# Minibinder replacements against SpoVG

The target is the bacterial putative septation protein SpoVG.

Target sequence: MRITEVKVLPVDGDEKLKAYVTVKLDDCFVIRDMKVIKGTTGFFVAMPAKKMKDGTYRDLVHPLDKPTRQMLEDLVMDEYKKIQPTGHSDTAYSKAV

Starting binder: GEYERAENEMLLLLSSLLRKGQMLVLKRALKKSKDKKLKKDIRAILKEMKKSKDPEDDMVFYYYIKHLFIQSVNGMKLFIKSYKEVMAEQ

Computed backbone of the complex, before any changes:
């Protein structure tokens, strides 16, 4: 399984939710609604989760082993870091890839 | 393996809790843990959960708790054990 594309869409004005993320697997499968979250001790990547009618949350998609989890998080965070100073300012936006 | 089984169980149990239940389990894990870093992180999450009046923060708290415990099998086992002890008291 290869991650063939990572798109990061910054969120303005939220202290905790910093970006929505879409990844493409093997150029033939897409995972939407992943997130970059500012945690209490740093940023991390969250999997898509559904809010249930009773107010609880459940993951829709998640890695099944630690190496896969780490690879996905590393790739998403690498992409987020490229845009972090640029994703939150007009100057950064004008320099878009 | 053991990581995948612990992850599946932890996520099932976490997905059954609302904020108040999540806080009860976190307080139990805080009492049980000997890991100073984990205890500090649990206290930080609990502080945020106590202050929050915004229901939309519940998504973020779900992710905070998951992220904190999923880092190791020992962390996930601590969550599972803490959950079971809290539920046994209900």
């Amino acid at each position: 399984m290869r991650i063939t594309e990572v798109k990061v869409l910054p969120v303005d004005g939220d202290e905790k939710l910093k970006a929505y993320v879409t990844v493409k697997l093997d150029d033939c499968f897409v995972i939407r609604d992943m997130k970059v979250i500012k945690g209490t001790t740093g940023f991390f990547v969250a999997m898509p989760a559904k809010k249930m009618k009773d107010g609880t949350y459940r993951d829709l998609v998640h890695p099944l082993d630690k190496p896969t989890r780490q690879m996905l998080e590393d790739l998403v965070m690498d992409e987020y870091k490229k845009i972090q100073p640029t994703g939150h300012s007009d100057t950064a936006y004008s320099k878009a890839v | 393996g053991e990581y995948e089984r612990a992850e599946n169980e932890m996520l099932l149990l976490l997905s059954s809790l609302l904020r108040k239940g999540q806080m009860l389990v976190l307080k139990r894990a805080l009492k049980k843990s000997k890991d100073k870093k984990l205890k500090k992180d649990i206290r930080a999450i609990l502080k945020e959960m106590k202050k929050s009046k915004d229901p939309e923060d519940d998504m973020v708290f779900y992710y905070y708790i998951k992220h904190l415990f999923i880092q190791s099998v020992n962390g996930m086992k601590l969550f599972i054990k803490s959950y079971k002890e809290v539920m046994a008291e209900q």

All structures and outcomes here are computed predictions, and none is a laboratory measurement.

## D57W

The first candidate puts tryptophan in place of D57, a residue in binder helix 4 that only grazes target K16. With D57W, the binder likely ranks far below its parent, the starting design. No reliable bound arrangement emerges, so contacts cannot explain the drop, though losing an acid near lysine or adding a bulky ring could contribute. D57 stays.

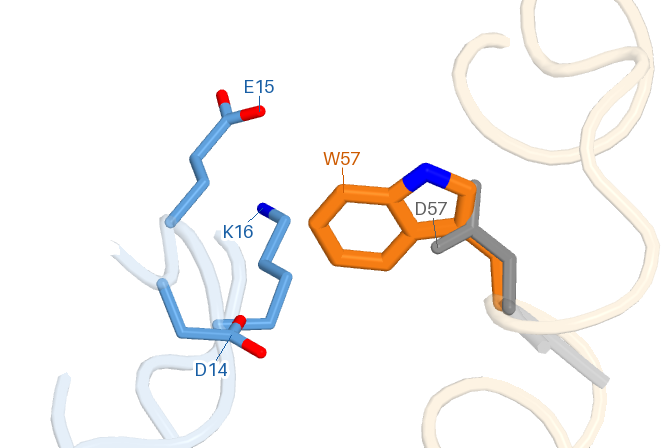
D57W beside target D14, E15 and K16, with the old side chain in gray, the new one in orange and target residues in blue. These views use one predicted model apiece and draw its polar contacts as dashes; a bond that most other predictions lack is treated as absent in the text.

## Y64F

Binder Y64, in helix 4, lies against target I37, G39, T40 and F44 and hydrogen-bonds to the K38 backbone. Engineered into the parent, Y64F is predicted to preserve binding. Phenylalanine loses the hydrogen bond but keeps the packing and also reaches target K16, suggesting that the hydroxyl adds little here. The parent keeps Y64.

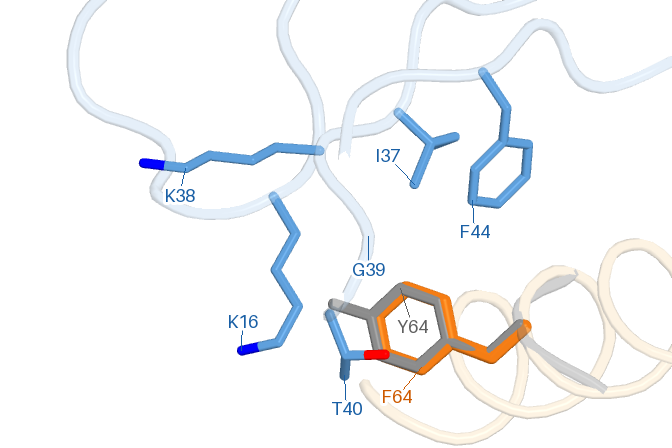
Y64F among target K16, I37, K38, G39, T40 and F44.

## E4W/D41K/Y62L

Binder E4 in helix 1 and D41 in helix 3 lightly contact target L64 and T41, respectively. Binder Y62 in helix 4 rests on target Y57 and hydrogen-bonds to the backbone and side chain of D59. Carrying E4W/D41K/Y62L, the binder is expected to attach far less firmly. Its position on the target becomes uncertain. Leucine cannot make tyrosine's side-chain hydrogen bonds, a plausible cost, but the three effects cannot be separated. None is kept.

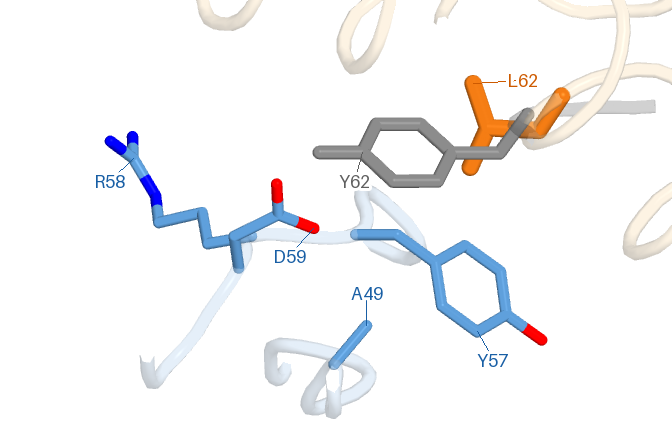
Y62L with target A49, Y57, R58 and D59.

## H67F

H67, in binder helix 4, sits against F44 on a target strand. Judged against the parent, the H67F candidate's predicted hold is far looser. The complex is too uncertain to show why phenylalanine fares poorly in this particular sequence, and the parent is unchanged.

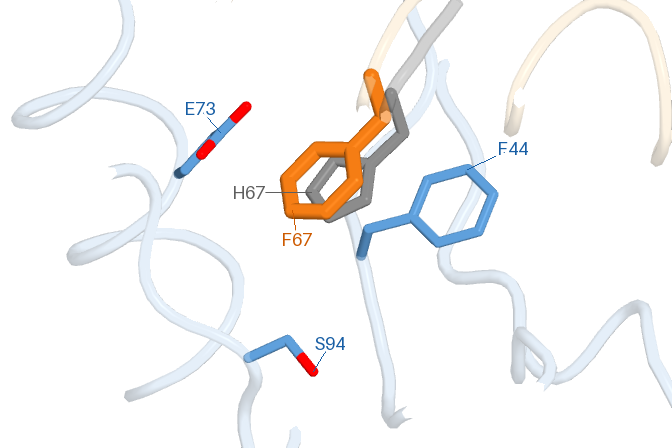
H67F with target F44, E73 and S94.

## Y63H

Binder Y63, in helix 4, contacts target K35, I37, F44, A46 and A49, with hydrogen bonds to K35 and the M47 backbone. With Y63H, the binder likely ranks far above the parent, and this candidate becomes the new parent.

Histidine retains only the packing against target I37, F44 and A46. Nearby, binder Y62 gains packing against target D59, and binder Y64 trades its contacts with target I37 and K38 for a hydrogen bond to T40. Binder K66 also no longer sits close to the like charge of target R69. The smaller ring may let the helix settle better, outweighing the contacts it gives up.

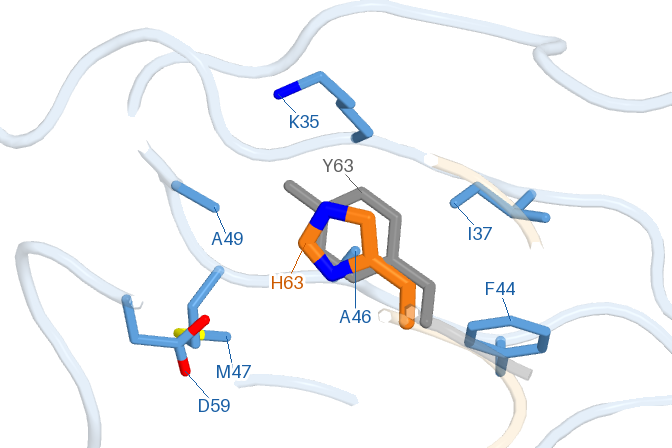
Y63H among target K35, I37, F44, A46, M47, A49 and D59.

## Y3F

In the current parent, Y3 of helix 1 lies along target L64, D65 and K66 and hydrogen-bonds to R69. Built into this parent, Y3F is predicted to loosen binding greatly. Phenylalanine keeps only the contact with target K66. Since the replacement removes just a hydroxyl, the bond to R69 probably both contributes directly and holds the ring in place. Y3 stays.

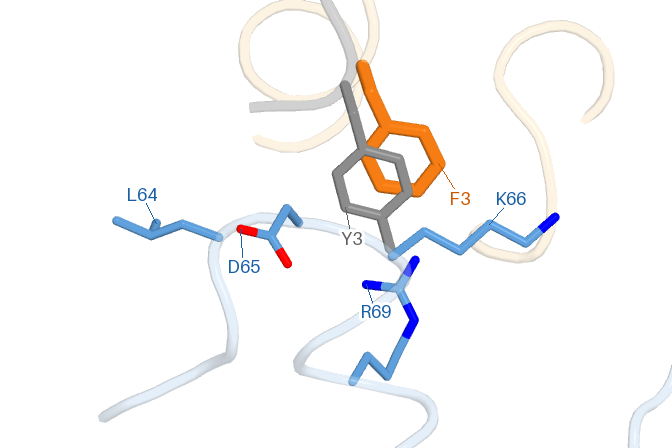
Y3F beside target L64, D65, K66 and R69.

## L17S

L17, in the loop after binder helix 1, only brushes target T56. Carrying L17S, the binder is expected to attach less firmly. Serine makes the same faint contact, so the interface does not explain the loss; leucine may help support the binder's own loop. L17 is retained.

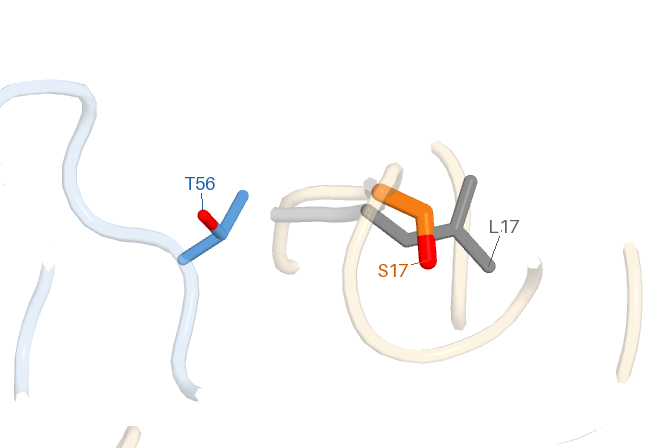
L17S near target T56.

## E7Q

Binder E7, in helix 1, touches and hydrogen-bonds to target H62 and forms a salt bridge with R69. Compared with the parent, the E7Q candidate has a far firmer modelled hold. Glutamine keeps the interactions with target H62, hydrogen-bonds to R69 and adds a bond to the P63 backbone. An amide can donate to a backbone carbonyl as a carboxylate cannot, which may be worth more here than the charge pair. This candidate becomes the parent.

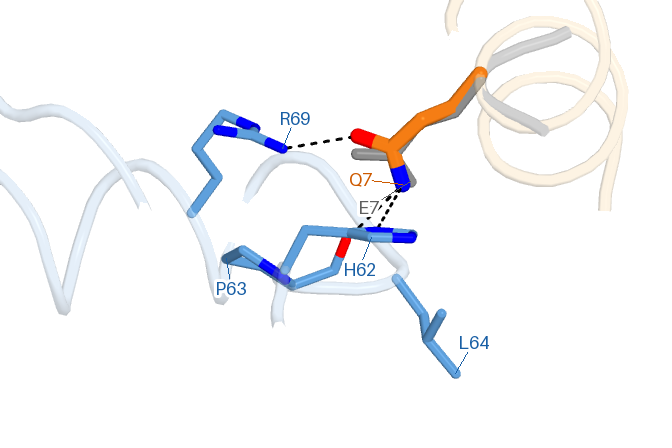
E7Q with target H62, P63, L64 and R69.

## Q7E/L12E/I70M

Binder Q7 bonds to target H62, P63 and R69, while L12 on the same binder helix has no stable target contact. I70, in binder helix 4, leans on target R69. With Q7E/L12E/I70M, the binder likely ranks far below the parent. E7 and E12 form salt bridges with target R69 and R58, respectively, but the bonds to H62 and P63 disappear. Binder M70 scarcely reaches R69, and binder Q71 loses a hydrogen bond to target K66. Undoing E7Q probably explains part of the drop, and the set is discarded.

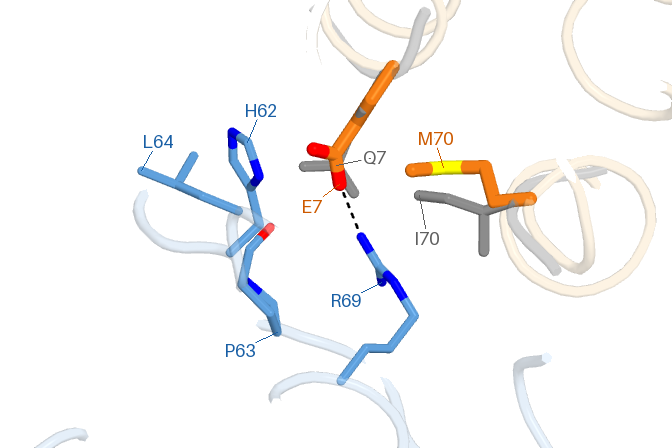
Q7E and I70M with target H62, P63, L64 and R69.

## S15Q/M59F/I70E

Binder S15, in helix 1, hydrogen-bonds through its backbone to target T56 and also bonds to the Y57 backbone. In binder helix 4, M59 contacts target K35 and Y57, and I70 meets target R69. Introduced together, S15Q/M59F/I70E are predicted to loosen binding sharply.

Q15 exchanges serine's bonds for packing against target R58, F59 adds contact with target I37, and E70 forms a salt bridge with target R69. Binder Y3 and Q7 lose their bonds to R69, and Q7 its bond to target H62. The new acid may compete for the arginine, although its effect is not isolated. The parent stands.

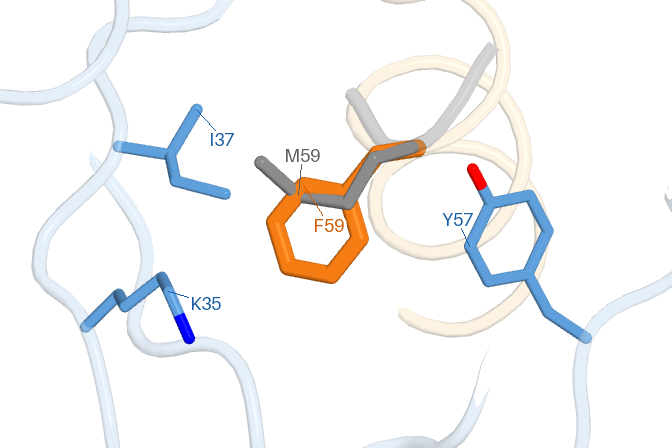
M59F beside target K35, I37 and Y57.

## Q7E/M59E/Y64M

Binder Q7 bonds to target H62, P63 and R69, and binder M59 rests against target K35 and Y57. Binder Y64 covers target G39, T40 and F44, with a hydrogen bond to T40. Carrying Q7E/M59E/Y64M, the binder is expected to attach much less firmly. E59 pairs with the charge of target K35, but E7 lacks the bond to target P63, and M64 gives up target T40 while reaching K16. Losing the amide at position 7 is again a likely contributor. None of these is carried forward.

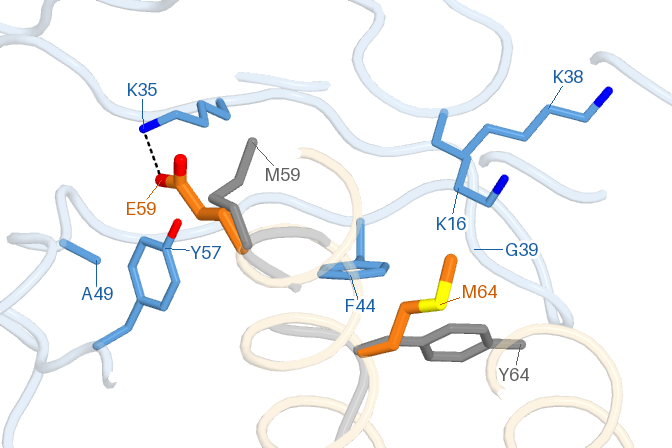
Y64M and M59E with target K16, K35, K38, G39, F44, A49 and Y57.

## V60T

V60, in binder helix 4, lies against K16 in a target loop. Set against the parent, the V60T candidate's computed hold is looser. Threonine keeps that contact, and binder D41 gains a hydrogen bond to target T41, so the contacts offer no clear cause. A hydroxyl may suit the hydrocarbon stretch of lysine less well than a methyl does. V60 stays.

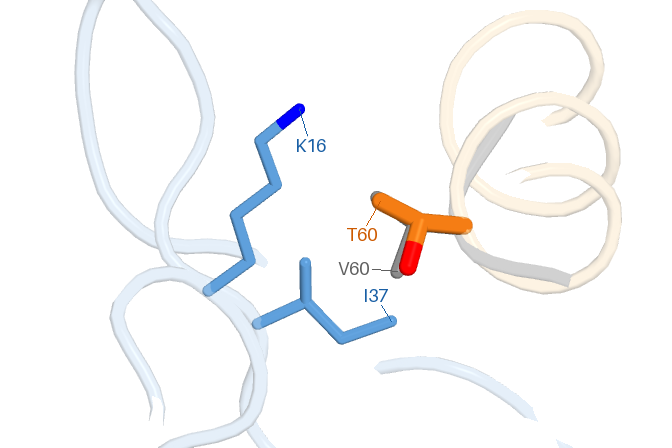
V60T near target K16 and I37.

## Q7W/L18H/D41T

Besides Q7, with its bonds to target H62, P63 and R69, this candidate changes binder loop residue L18, which covers target G55 and T56, and binder D41, which rests on target T41. With Q7W/L18H/D41T, the binder likely ranks far below the parent. W7 touches the same partners as glutamine but hydrogen-bonds to none. The other replacements keep their packing, and H18 adds a bond to the target D54 backbone. The lost polar network at position 7 is a plausible but unproven cause. The parent is unchanged.

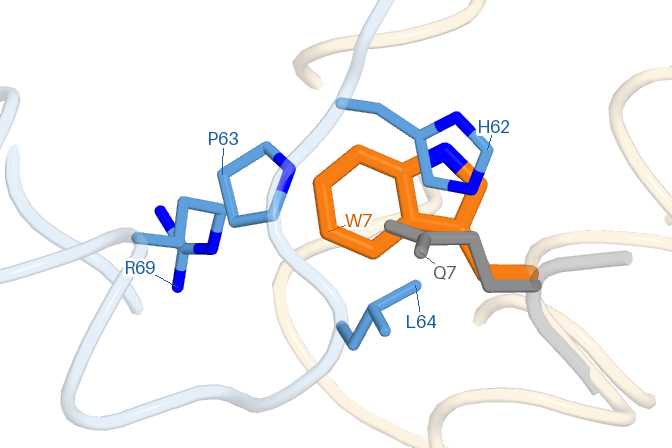
Q7W with target H62, P63, L64 and R69.

## L18E

Here binder L18, lying over target G55 and T56, changes alone. Engineered into the parent, L18E is predicted to loosen binding. Glutamate loses G55 and only skims T56, suggesting that this patch is better covered by a nonpolar side chain than by an acid that prefers water. L18 is kept.

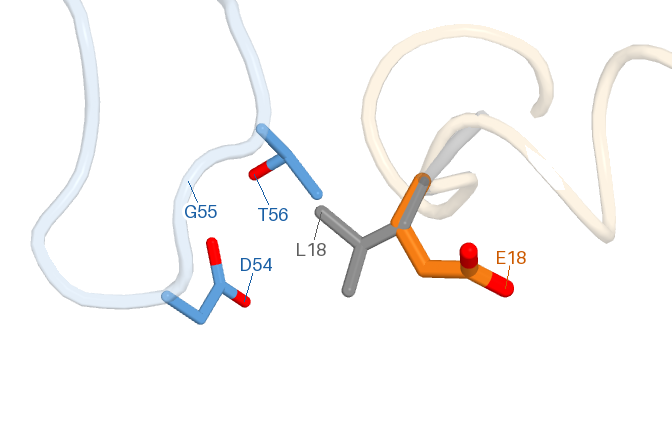
L18E beside target D54, G55 and T56.

## S15Q

This candidate changes only binder S15, which hydrogen-bonds to the target strand at T56 and Y57. Carrying S15Q, the binder is expected to attach less firmly. Glutamine loses those bonds and lies against target R58, probably because it is too long for serine's close approach. The loss is smaller than with S15Q/M59F/I70E, implying a further cost from the other replacements in that set. S15 stays.

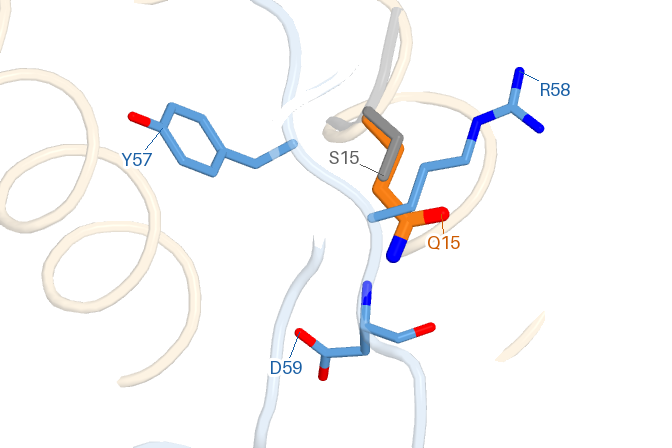
S15Q with target Y57, R58 and D59.

## L68V

L68, in binder helix 4, makes no lasting contact with the target. Judged against the parent, the L68V candidate's predicted hold is neither firmer nor looser. Valine also stays clear of the target, and the contacts gained and lost at binder D41, Y62 and Y64 appear to have little net effect. The parent keeps L68.

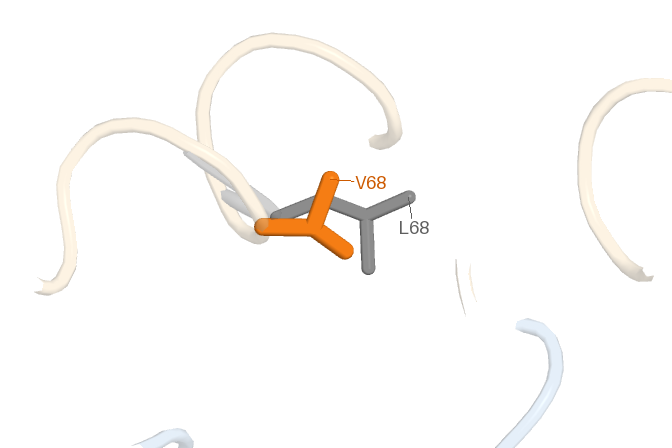
L68V, with no target residue close enough to be drawn.

## L11N/Y64E/H67F

Binder L11, in helix 1, contacts target H62. Binder Y64 lies on target G39, T40 and F44 and bonds to T40, while binder H67 also meets F44. With L11N/Y64E/H67F, the binder likely ranks above the parent, and this candidate takes its place.

E64 keeps tyrosine's packing partners and hydrogen-bonds to the backbone of target T40 and T41 and to the T41 side chain. A carboxylate is well suited to accepting bonds from such a loop. F67 rests on target F44, N11 only grazes target H62, and binder I45 gains contact with target T41, while binder M59 leaves target K35. No single replacement can take the credit. H67F alone fared very poorly in the starting design, so its effect seems to depend on the surrounding sequence.

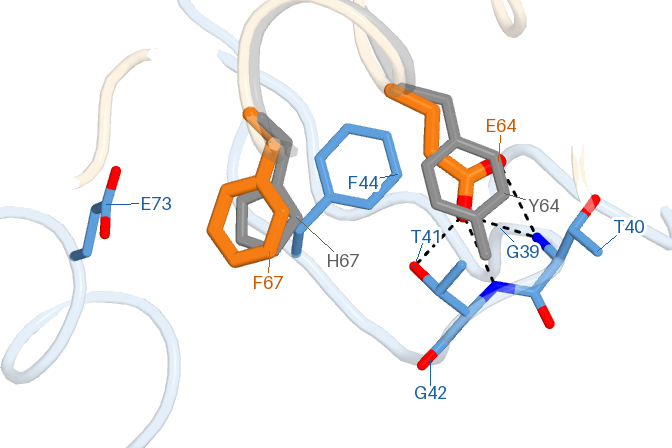
Y64E and H67F with target G39, T40, T41, G42, F44 and E73.

## D57E

In this parent, binder D57 forms a salt bridge with target K16. Once introduced, D57E is predicted to preserve binding. Glutamate keeps the bridge, and binder M59 regains contact with target K35. Either acid seems to serve here, whereas tryptophan was costly in the starting design. D57 is retained.

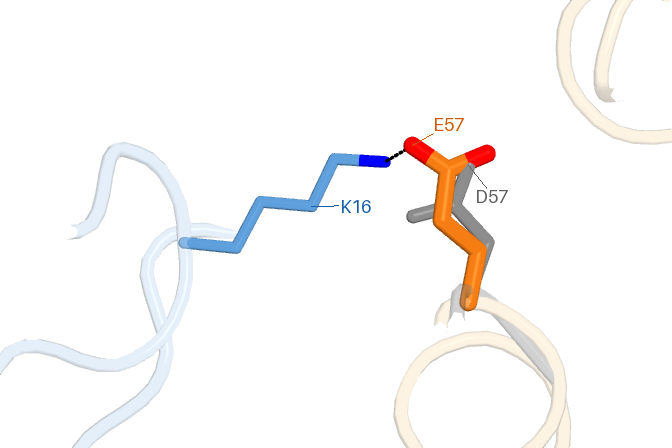
D57E beside target K16.

## M59W/H63Q/E64Y

Along binder helix 4, M59 touches target Y57, H63 sits on target I37, F44 and A46, and E64 bonds to target T40 and T41. Carrying M59W/H63Q/E64Y, the binder is expected to attach far less firmly. W59 extends to target L17, K35 and I37, and Q63 keeps histidine's partners. Y64 bonds to target T40 and T41 but not to their backbone, and binder I45 loses its contact with T41. The missing backbone bonds, the bulk at 59 or the lost ring at 63 could each matter. The set is not adopted.

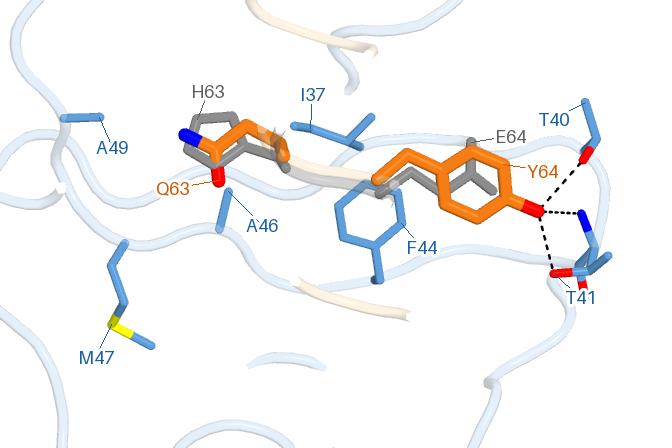
H63Q and E64Y with target I37, T40, T41, F44, A46, M47 and A49.

## E7Q/L11N/Y63H/Y64E/H67F

The best design overall combines Y63H, E7Q and L11N/Y64E/H67F. It ranks far above the starting binder in predicted binding, and its interface is modelled with confidence.

Final binder: GEYERAQNEMNLLLSSLLRKGQMLVLKRALKKSKDKKLKKDIRAILKEMKKSKDPEDDMVFYHEIKFLFIQSVNGMKLFIKSYKEVMAEQ

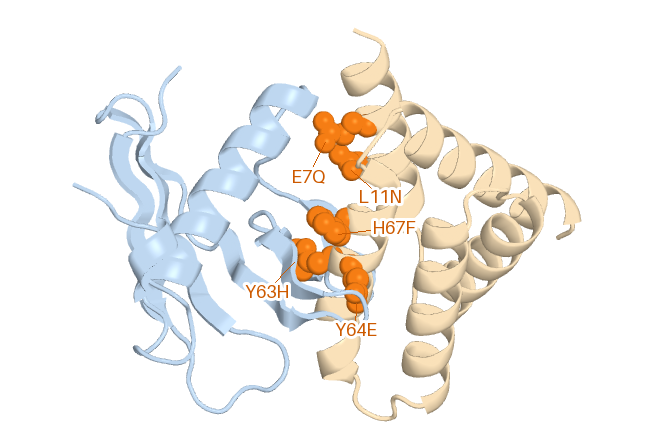
The whole final complex, with the target in pale blue, the binder in pale orange and the side chains that differ from the start as orange spheres.

Along binder helix 1, the predictions favor precisely placed, neutral hydrogen-bonding groups: tyrosine at 3 for target R69, glutamine at 7 for target H62, P63 and R69, and a small serine at 15 for target T56 and Y57. In the binder loop that follows, they prefer leucine to serine at 17 and to glutamate at 18.

On binder helix 4, they favor histidine over tyrosine at 63, facing target I37, F44 and A46, with an acid at 57 and a nonpolar valine at 60 beside target K16. Glutamate at 64, against the target T40 and T41 loop, and phenylalanine at 67, against target F44, are supported only as a set with binder N11. Binder Y62 and K66 engage target D59, and binder I70 covers target R69, so they seem worth keeping, though none is tested alone.

The predictions discourage tryptophan at binder position 57, removal of the Y3 hydroxyl and lengthening S15 to glutamine. They also caution against trading hydrogen bonds for salt bridges or broader packing, since candidates that add those contacts while disturbing the network around binder Q7 all rank far below their parent.